Nanobody variants against the yeast FAS1 domain-containing protein YDR262W

The starting design was a 121-residue nanobody that sat across strands and helices of the FAS1 domain-containing protein YDR262W from Saccharomyces cerevisiae. Every structure and binding outcome here was a prediction, with no experimental measurement behind it. Numbering runs sequentially along each chain, not by an antibody scheme.

Target sequence: KNVVNLITFKDSNGKLHKRLAPEEIPPRLHNSQVNSYPLGYKGMRDFSRPAVNLDDILGTQQRKQQEFLAELSPLSLESKLSLVNEVQIFASYVRNDVETYNKVSDPNEDLIIIAPTNRAVSQLTLKPWQFPNNIDKLESDGATEKELDTAIQENISKFVRSHIVVYNDDKNSYKKVSPGCTLLQSIDFTESKKSDSETGGDILLKKEGEVYYVASSRDEKFHAVESIENGSNGVILMVDFTLVGP

Starting design: AVQLQASGGGFVQPGGSLRLSCAASGKMFSKFAMGWFRQAPGKEREFVSAISSSGGSTFYADSVKGRFTISRDNSKNTVYLQMNSLRAEDTATYYCAKDLYASDNWLFDTWGQGTQVTVSS

Predicted structure:
Amino acid sequence: KNVVNLITFKDSNGKLHKRLAPEEIPPRLHNSQVNSYPLGYKGMRDFSRPAVNLDDILGTQQRKQQEFLAELSPLSLESKLSLVNEVQIFASYVRNDVETYNKVSDPNEDLIIIAPTNRAVSQLTLKPWQFPNNIDKLESDGATEKELDTAIQENISKFVRSHIVVYNDDKNSYKKVSPGCTLLQSIDFTESKKSDSETGGDILLKKEGEVYYVASSRDEKFHAVESIENGSNGVILMVDFTLVGP
Amino acid sequence: AVQLQASGGGFVQPGGSLRLSCAASGKMFSKFAMGWFRQAPGKEREFVSAISSSGGSTFYADSVKGRFTISRDNSKNTVYLQMNSLRAEDTATYYCAKDLYASDNWLFDTWGQGTQVTVSS
Repeated sequence: KNVVNLITFKDSNGKLHKRLAPEEIPPRLHNSQVNSYPLGYKGMRDFSRPAVNLDDILGTQQRKQQEFLAELSPLSLESKLSLVNEVQIFASYVRNDVETYNKVSDPNEDLIIIAPTNRAVSQLTLKPWQFPNNIDKLESDGATEKELDTAIQENISKFVRSHIVVYNDDKNSYKKVSPGCTLLQSIDFTESKKSDSETGGDILLKKEGEVYYVASSRDEKFHAVESIENGSNGVILMVDFTLVGP
Repeated sequence: AVQLQASGGGFVQPGGSLRLSCAASGKMFSKFAMGWFRQAPGKEREFVSAISSSGGSTFYADSVKGRFTISRDNSKNTVYLQMNSLRAEDTATYYCAKDLYASDNWLFDTWGQGTQVTVSS
């Protein structure tokens, strides 16, 4: 409604045209229906099982029978991001960040993407391309077009990387804060560290009852995950807030 | 925040012409692709036309191709829709919209209030 996507297609003469994207929303698992299975990482993708096991990360063991519904897809997270209408703004920022786009497309990665909804991003008083580098001030101070493009790209890169976690199946890194609550490190957090001494993380994940919640470690204000999309190389947790803001 | 103000609508006879304008407030207008959309009462919103941030690429819905021309003037922060050979079915509220940023994403997240175009004898 407030966000409209135009997709490109070619006619028989090779000319490019645009059309409103289909209104169809891909099927997604309700948060309470997510199955959490161990991932057989080395050399085999079992599309009846999720690539990332949230319950293993949390140390929880409860499963409902309906959690066996395999809504898994052979599609990568890159493909899944393109299909979820509610996160199209975030997906577009991911496509604009080459390093992140390469990770979400990589079949050898396993990722947790905490994808803010279009609503969450639209409500920010400054958009992700405008902070933390102050683009308005740089322009007023006479920055060149190249300097502005660089600062904007840095802003976008930091925003998307603050919302993505590399799932590490080597059994190091996930710090339990309390039963059913685990501290995670975004790519941005990991790349900002100066040493290998683990100092925590920037994202909290917890499960209460059958529902998953996410918070920034800064304010610990938990928001329910609104839906979960499984892809061949990880999982997308849709949330109605952003983990970083202006 | 960027605000978009569409203007130039009105009443016109079939076969007539109108030129719509959409003025954008804020900075970095030249980095945004822009689009025109329309909606008649009781109907779904329809894509009309879009133009890349540089103006180098333009796109039109089949229903308006050859009759409407989109253009932009980045020095005035304005996008235009020249509508010729107007027909009754062009009657709608016309909205301009702004793309996300920087890469011609064609993902329109900011909308003007709209301007009414009525084509009637």

In the binder's CDR3, W106 and F108 paired backbone to backbone with L6 and V4 of the target's N-terminal strand, while L100, Y101 and N105 reached target helices. The binder's framework residues F37 and F47 covered the same strand. In its CDR1, M28 lay against target L148 and I152, K31 formed salt bridges with target E145 and D149, and F32 rested on target W129.

Candidate 1 combined F to D at position 32 with S to H at position 103. Once these mutations were made, the binder was predicted to grip the target more loosely than the start. F32 had leaned on target W129 and S103 had only grazed target N96, but the variant could not be placed reliably. Trading an aromatic ring for a charge beside tryptophan was a plausible cost, although neither mutation was tested alone.

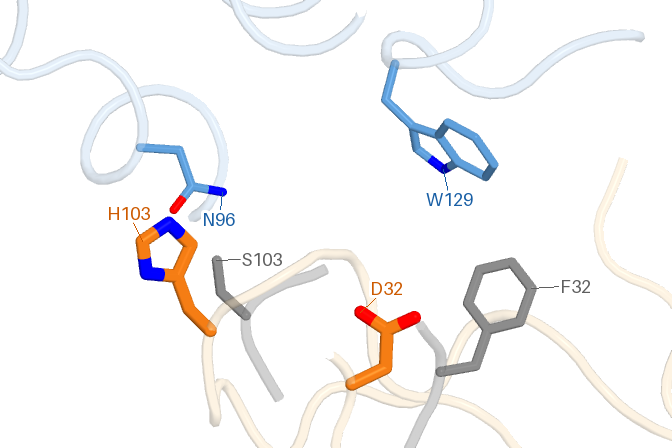
F to D at position 32 and S to H at position 103, with old side chains in gray, new ones in orange, and target N96 and W129 in blue. These views use one predicted model apiece and draw its polar contacts as dashes; the text follows the consensus of the predictions, so the two can differ.

Candidate 2, W to V at position 106, had diminished predicted affinity versus the start, which remained the working design. Besides its backbone bond, W106 had covered target L6 and K18. Valine gave no dependable binding position, perhaps because it was too short to span the leucine and the lysine's hydrocarbon stem.

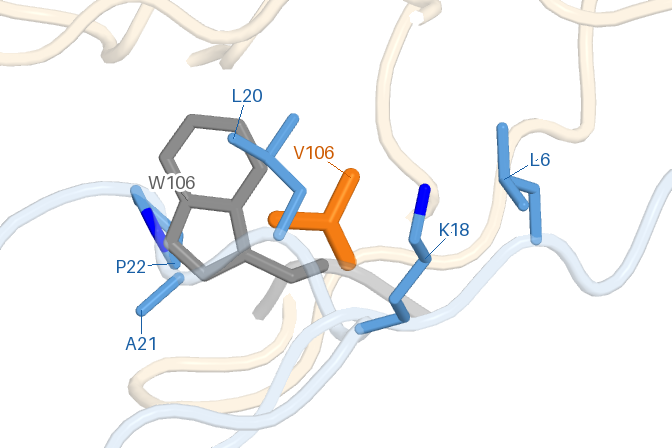
W to V at position 106, with target L6, K18 and L20.

Candidate 3 paired W to Y at position 106 with L to Y at position 107. With both included, the binder was expected to outbind the start by a wide margin, and it became the working design. Y106 kept the tryptophan's contacts, and Y107 still touched target V3, N5 and I89, though not Q88. Binder L100 left target I89 for K127 and a backbone hydrogen bond to W129, while binder Y101 moved from target W129 to I89. The mutated sites gained no partners, so the benefit may have come from this resettling of CDR3.

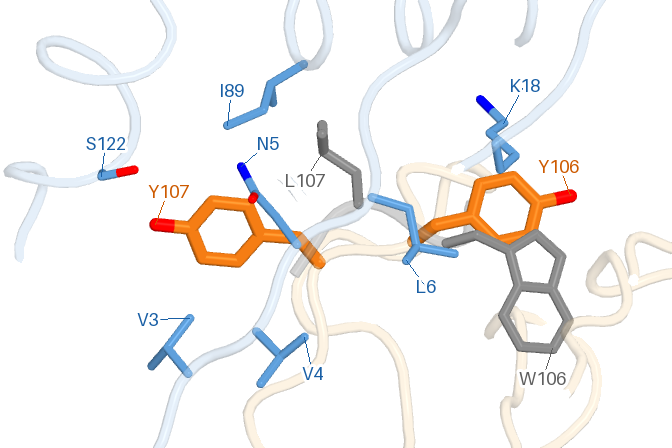
W to Y at position 106 and L to Y at position 107, with target V3, N5, L6, K18 and I89.

Once candidate 4 changed N to G at position 105, the modelled grip was far looser than the working design's. N105 had touched target I89 and hydrogen-bonded to target S92 and, through its backbone, Q88. No trustworthy pose emerged with glycine, whose flexibility may have unsettled the loop.

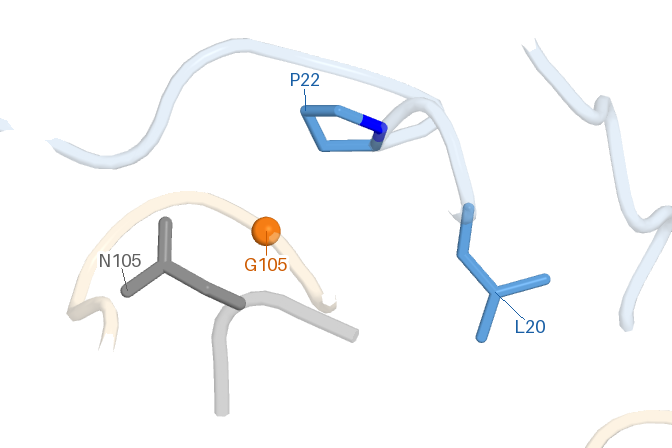
N to G at position 105, with the old binder overlaid on the new pose and target L20 and P22 drawn.

Candidate 5, N to Y at position 105, showed greatly diminished computed affinity. The tyrosine hydrogen-bonded to target R19, Q88 and R95, but the binder shifted. Its F37 came off target V4, and its F47 came off target L6 and L20. The bulky ring apparently won local contacts at the expense of hydrophobic packing by the framework.

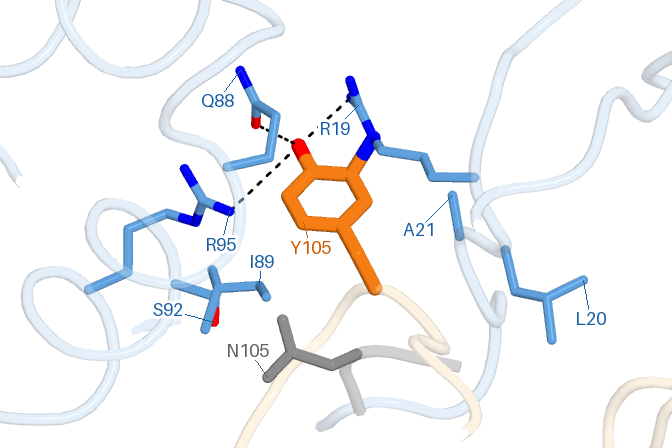
N to Y at position 105, with target R19, Q88, S92 and R95.

Candidate 6 carried F to K at position 32 and Y to W at position 106, and was predicted to underperform the working design badly. F32's contact with target W129 and Y106's with target L6 and K18 gave way to an uncertain placement. Tryptophan had fitted at 106 in the start, so suspicion fell on the lysine, though its effect was not isolated.

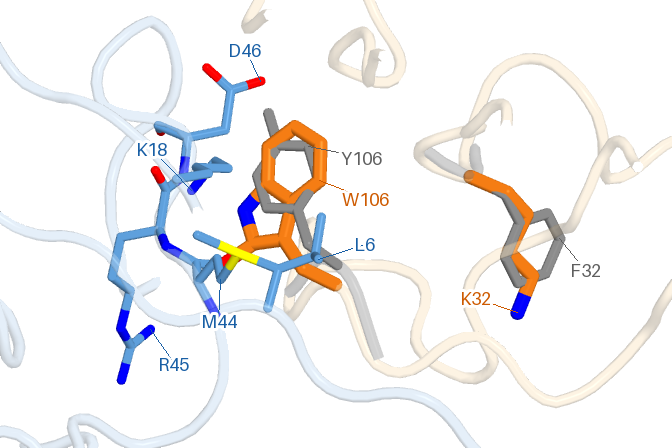
F to K at position 32 and Y to W at position 106, with the old binder overlaid on the new pose and target L6, K18, M44, R45 and D46 drawn.

Once candidate 7 changed D to M at position 109, the binder was expected to hold on more loosely. Methionine settled against target N2 and V3, which the aspartate had only brushed. However, binder M28 lost target L148 and I152, and binder F47 lost target L20. These distant hydrophobic losses seemed to outweigh the local gain.

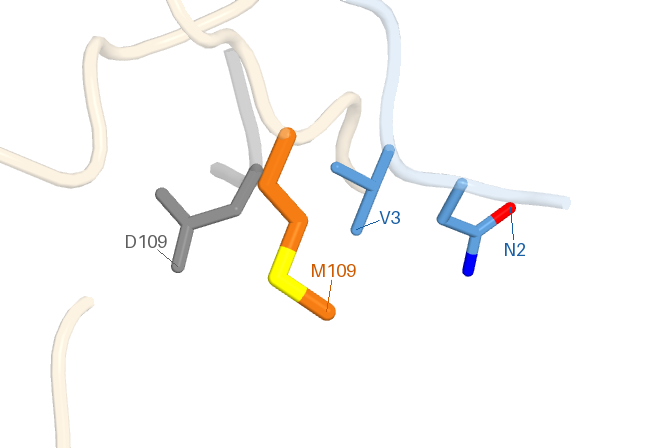
D to M at position 109, with target N2 and V3.

Candidate 8, N to S at position 105, had improved predicted affinity and became the working design. Serine kept the backbone hydrogen bond to target Q88 but gave up target I89 and S92. Meanwhile binder Y107 gained contact with target Q88 and a hydrogen bond to target N118. A small polar residue may have let Y107 seat better, without glycine's floppiness or tyrosine's bulk.

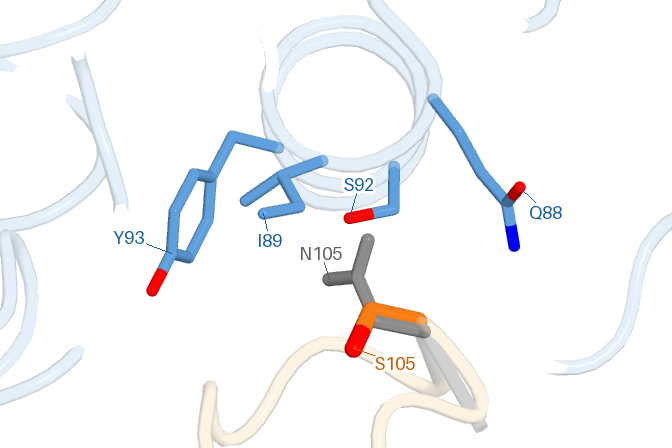
N to S at position 105, with target Q88, I89, S92 and Y93.

With F to T at position 32 and D to F at position 109 included, candidate 9 was computed to bind far less well than the working design. F32 had rested on target W129 and D109 had skimmed target N2 and V3, whereas the new residues could not be located with confidence. Either mutation could have been responsible.

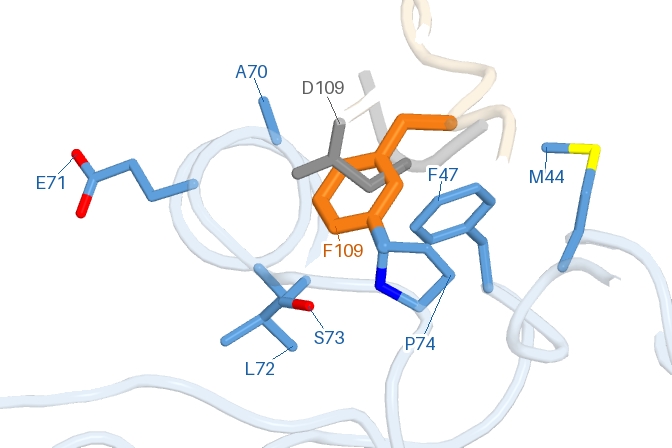
D to F at position 109, with the old binder overlaid on the new pose and target M44, F47 and A70 to P74 drawn.

Candidate 10 made three mutations: F to P at position 59, S to N at position 103 and Y to T at position 106. Its predicted grip was far looser, and its pose was unresolved. In the working design, F59 and Y106 had both lain against target K18, and S103 had hydrogen-bonded to target S92 and N96. Stripping both rings from that lysine was a plausible cause, but the three effects could not be separated.

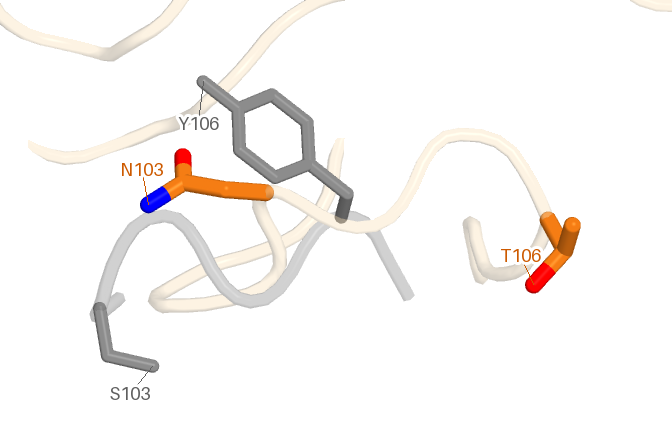
S to N at position 103 and Y to T at position 106, with the old binder overlaid on the new pose.

Candidate 11, M to N at position 28, had sharply diminished modelled affinity. M28 had nestled among target W129, I135 and I152, and without it no convincing complex formed. Asparagine was probably too short and polar for this greasy patch.

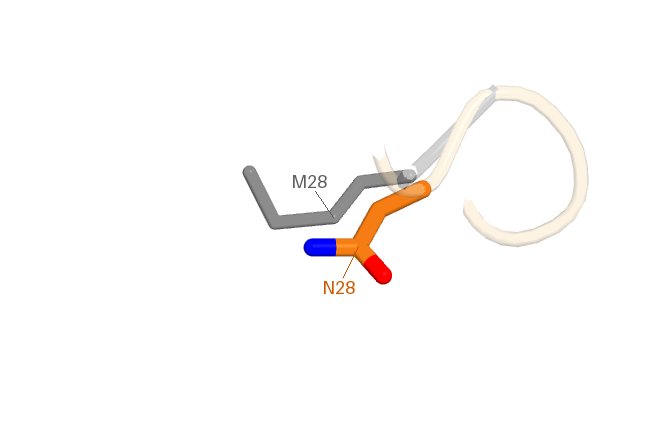
M to N at position 28, with the old binder overlaid on the new pose.

Candidate 12 brought together K to R at position 31, F to Y at position 59 and T to Y at position 110. With all three included, it was predicted to outbind the working design, which it replaced. R31 retained the salt bridge with target D149 and contact with I152, adding hydrogen bonds to the D149 backbone and to target Q153. Y59 met target K18 as phenylalanine had. Where T110 had made no lasting contact, Y110 lay on target N2 and V4 and paired with the N2 backbone. Both the added polar bonds and the longer backbone pairing could have helped, but no mutation could be credited alone.

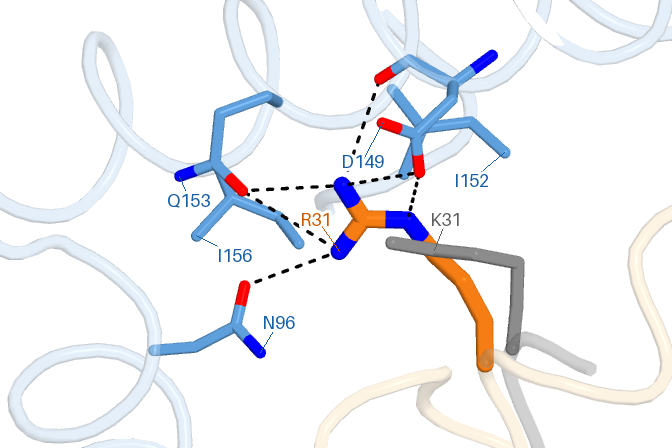
K to R at position 31, with target D149, I152 and Q153.

Once candidate 13 changed M to K at position 28 and Y to Q at position 107, the expected grip was much looser, with no reliable pose. M28 had contacted target E145, L148, D149 and I152, while Y107 had covered target Q88 and I89 and hydrogen-bonded to target N5 and N118. Both replacements were more polar and may have spoiled that packing.

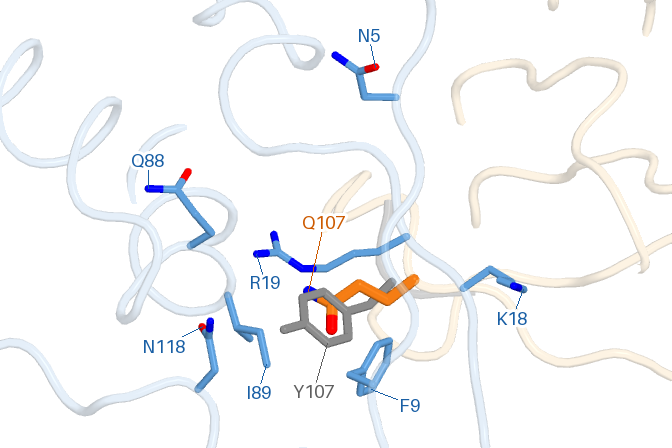
Y to Q at position 107, with target N5, Q88, I89 and N118.

Candidate 14 combined K to Y at position 27, Y to F at position 106 and Y to L at position 107. Its predicted affinity was greatly diminished. K27 had bonded to the backbone of target A143 and touched target E145 and L148. Phenylalanine kept a ring for target L6 and K18, but leucine had no hydroxyl for polar partners such as target N118. The placement was too uncertain for contacts to show which change mattered.

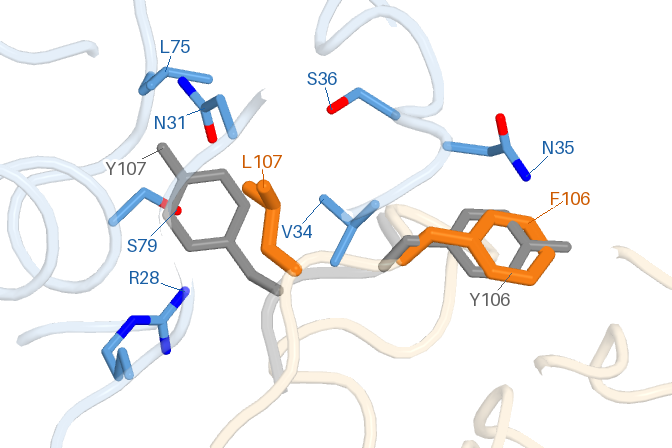
Y to F at position 106 and Y to L at position 107, with the old binder overlaid on the new pose and target R28, N31, V34 and L75 drawn.

The best design overall was candidate 12, which also carried the mutations of candidates 3 and 8. It differed from the start at R31, Y59, S105, Y106, Y107 and Y110, and was predicted to bind far more strongly, through a confidently modelled interface.

Final design: AVQLQASGGGFVQPGGSLRLSCAASGKMFSRFAMGWFRQAPGKEREFVSAISSSGGSTYYADSVKGRFTISRDNSKNTVYLQMNSLRAEDTATYYCAKDLYASDSYYFDYWGQGTQVTVSS

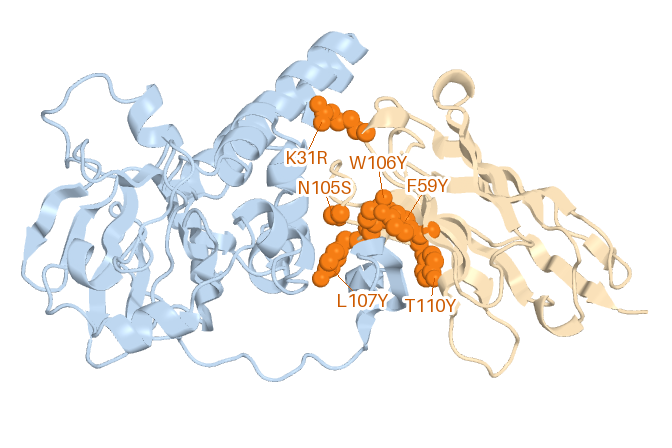
The whole final complex, with the target in pale blue, the binder in pale orange and side chains that differ from the start as orange spheres.

Overall, the predictions favored a CDR3 whose positions 106, 108 and 110 paired with the backbone of target L6, V4 and N2, supported by the binder's framework rings F37 and F47. They favored tyrosines together at binder positions 106 and 107, a small serine at 105 and a hydrophobic methionine at 28 against target I152. The preferred combination also placed arginine at 31 by target D149, phenylalanine at 32 on target W129, and tyrosines at 59 and 110. The predictions disfavored glycine or tyrosine at 105, valine at 106, asparagine at 28 and methionine at 109. Polar or charged replacements at 32 also fared poorly, though only ever in combination, and new local contacts did not pay when established hydrophobic packing was lost without replacement.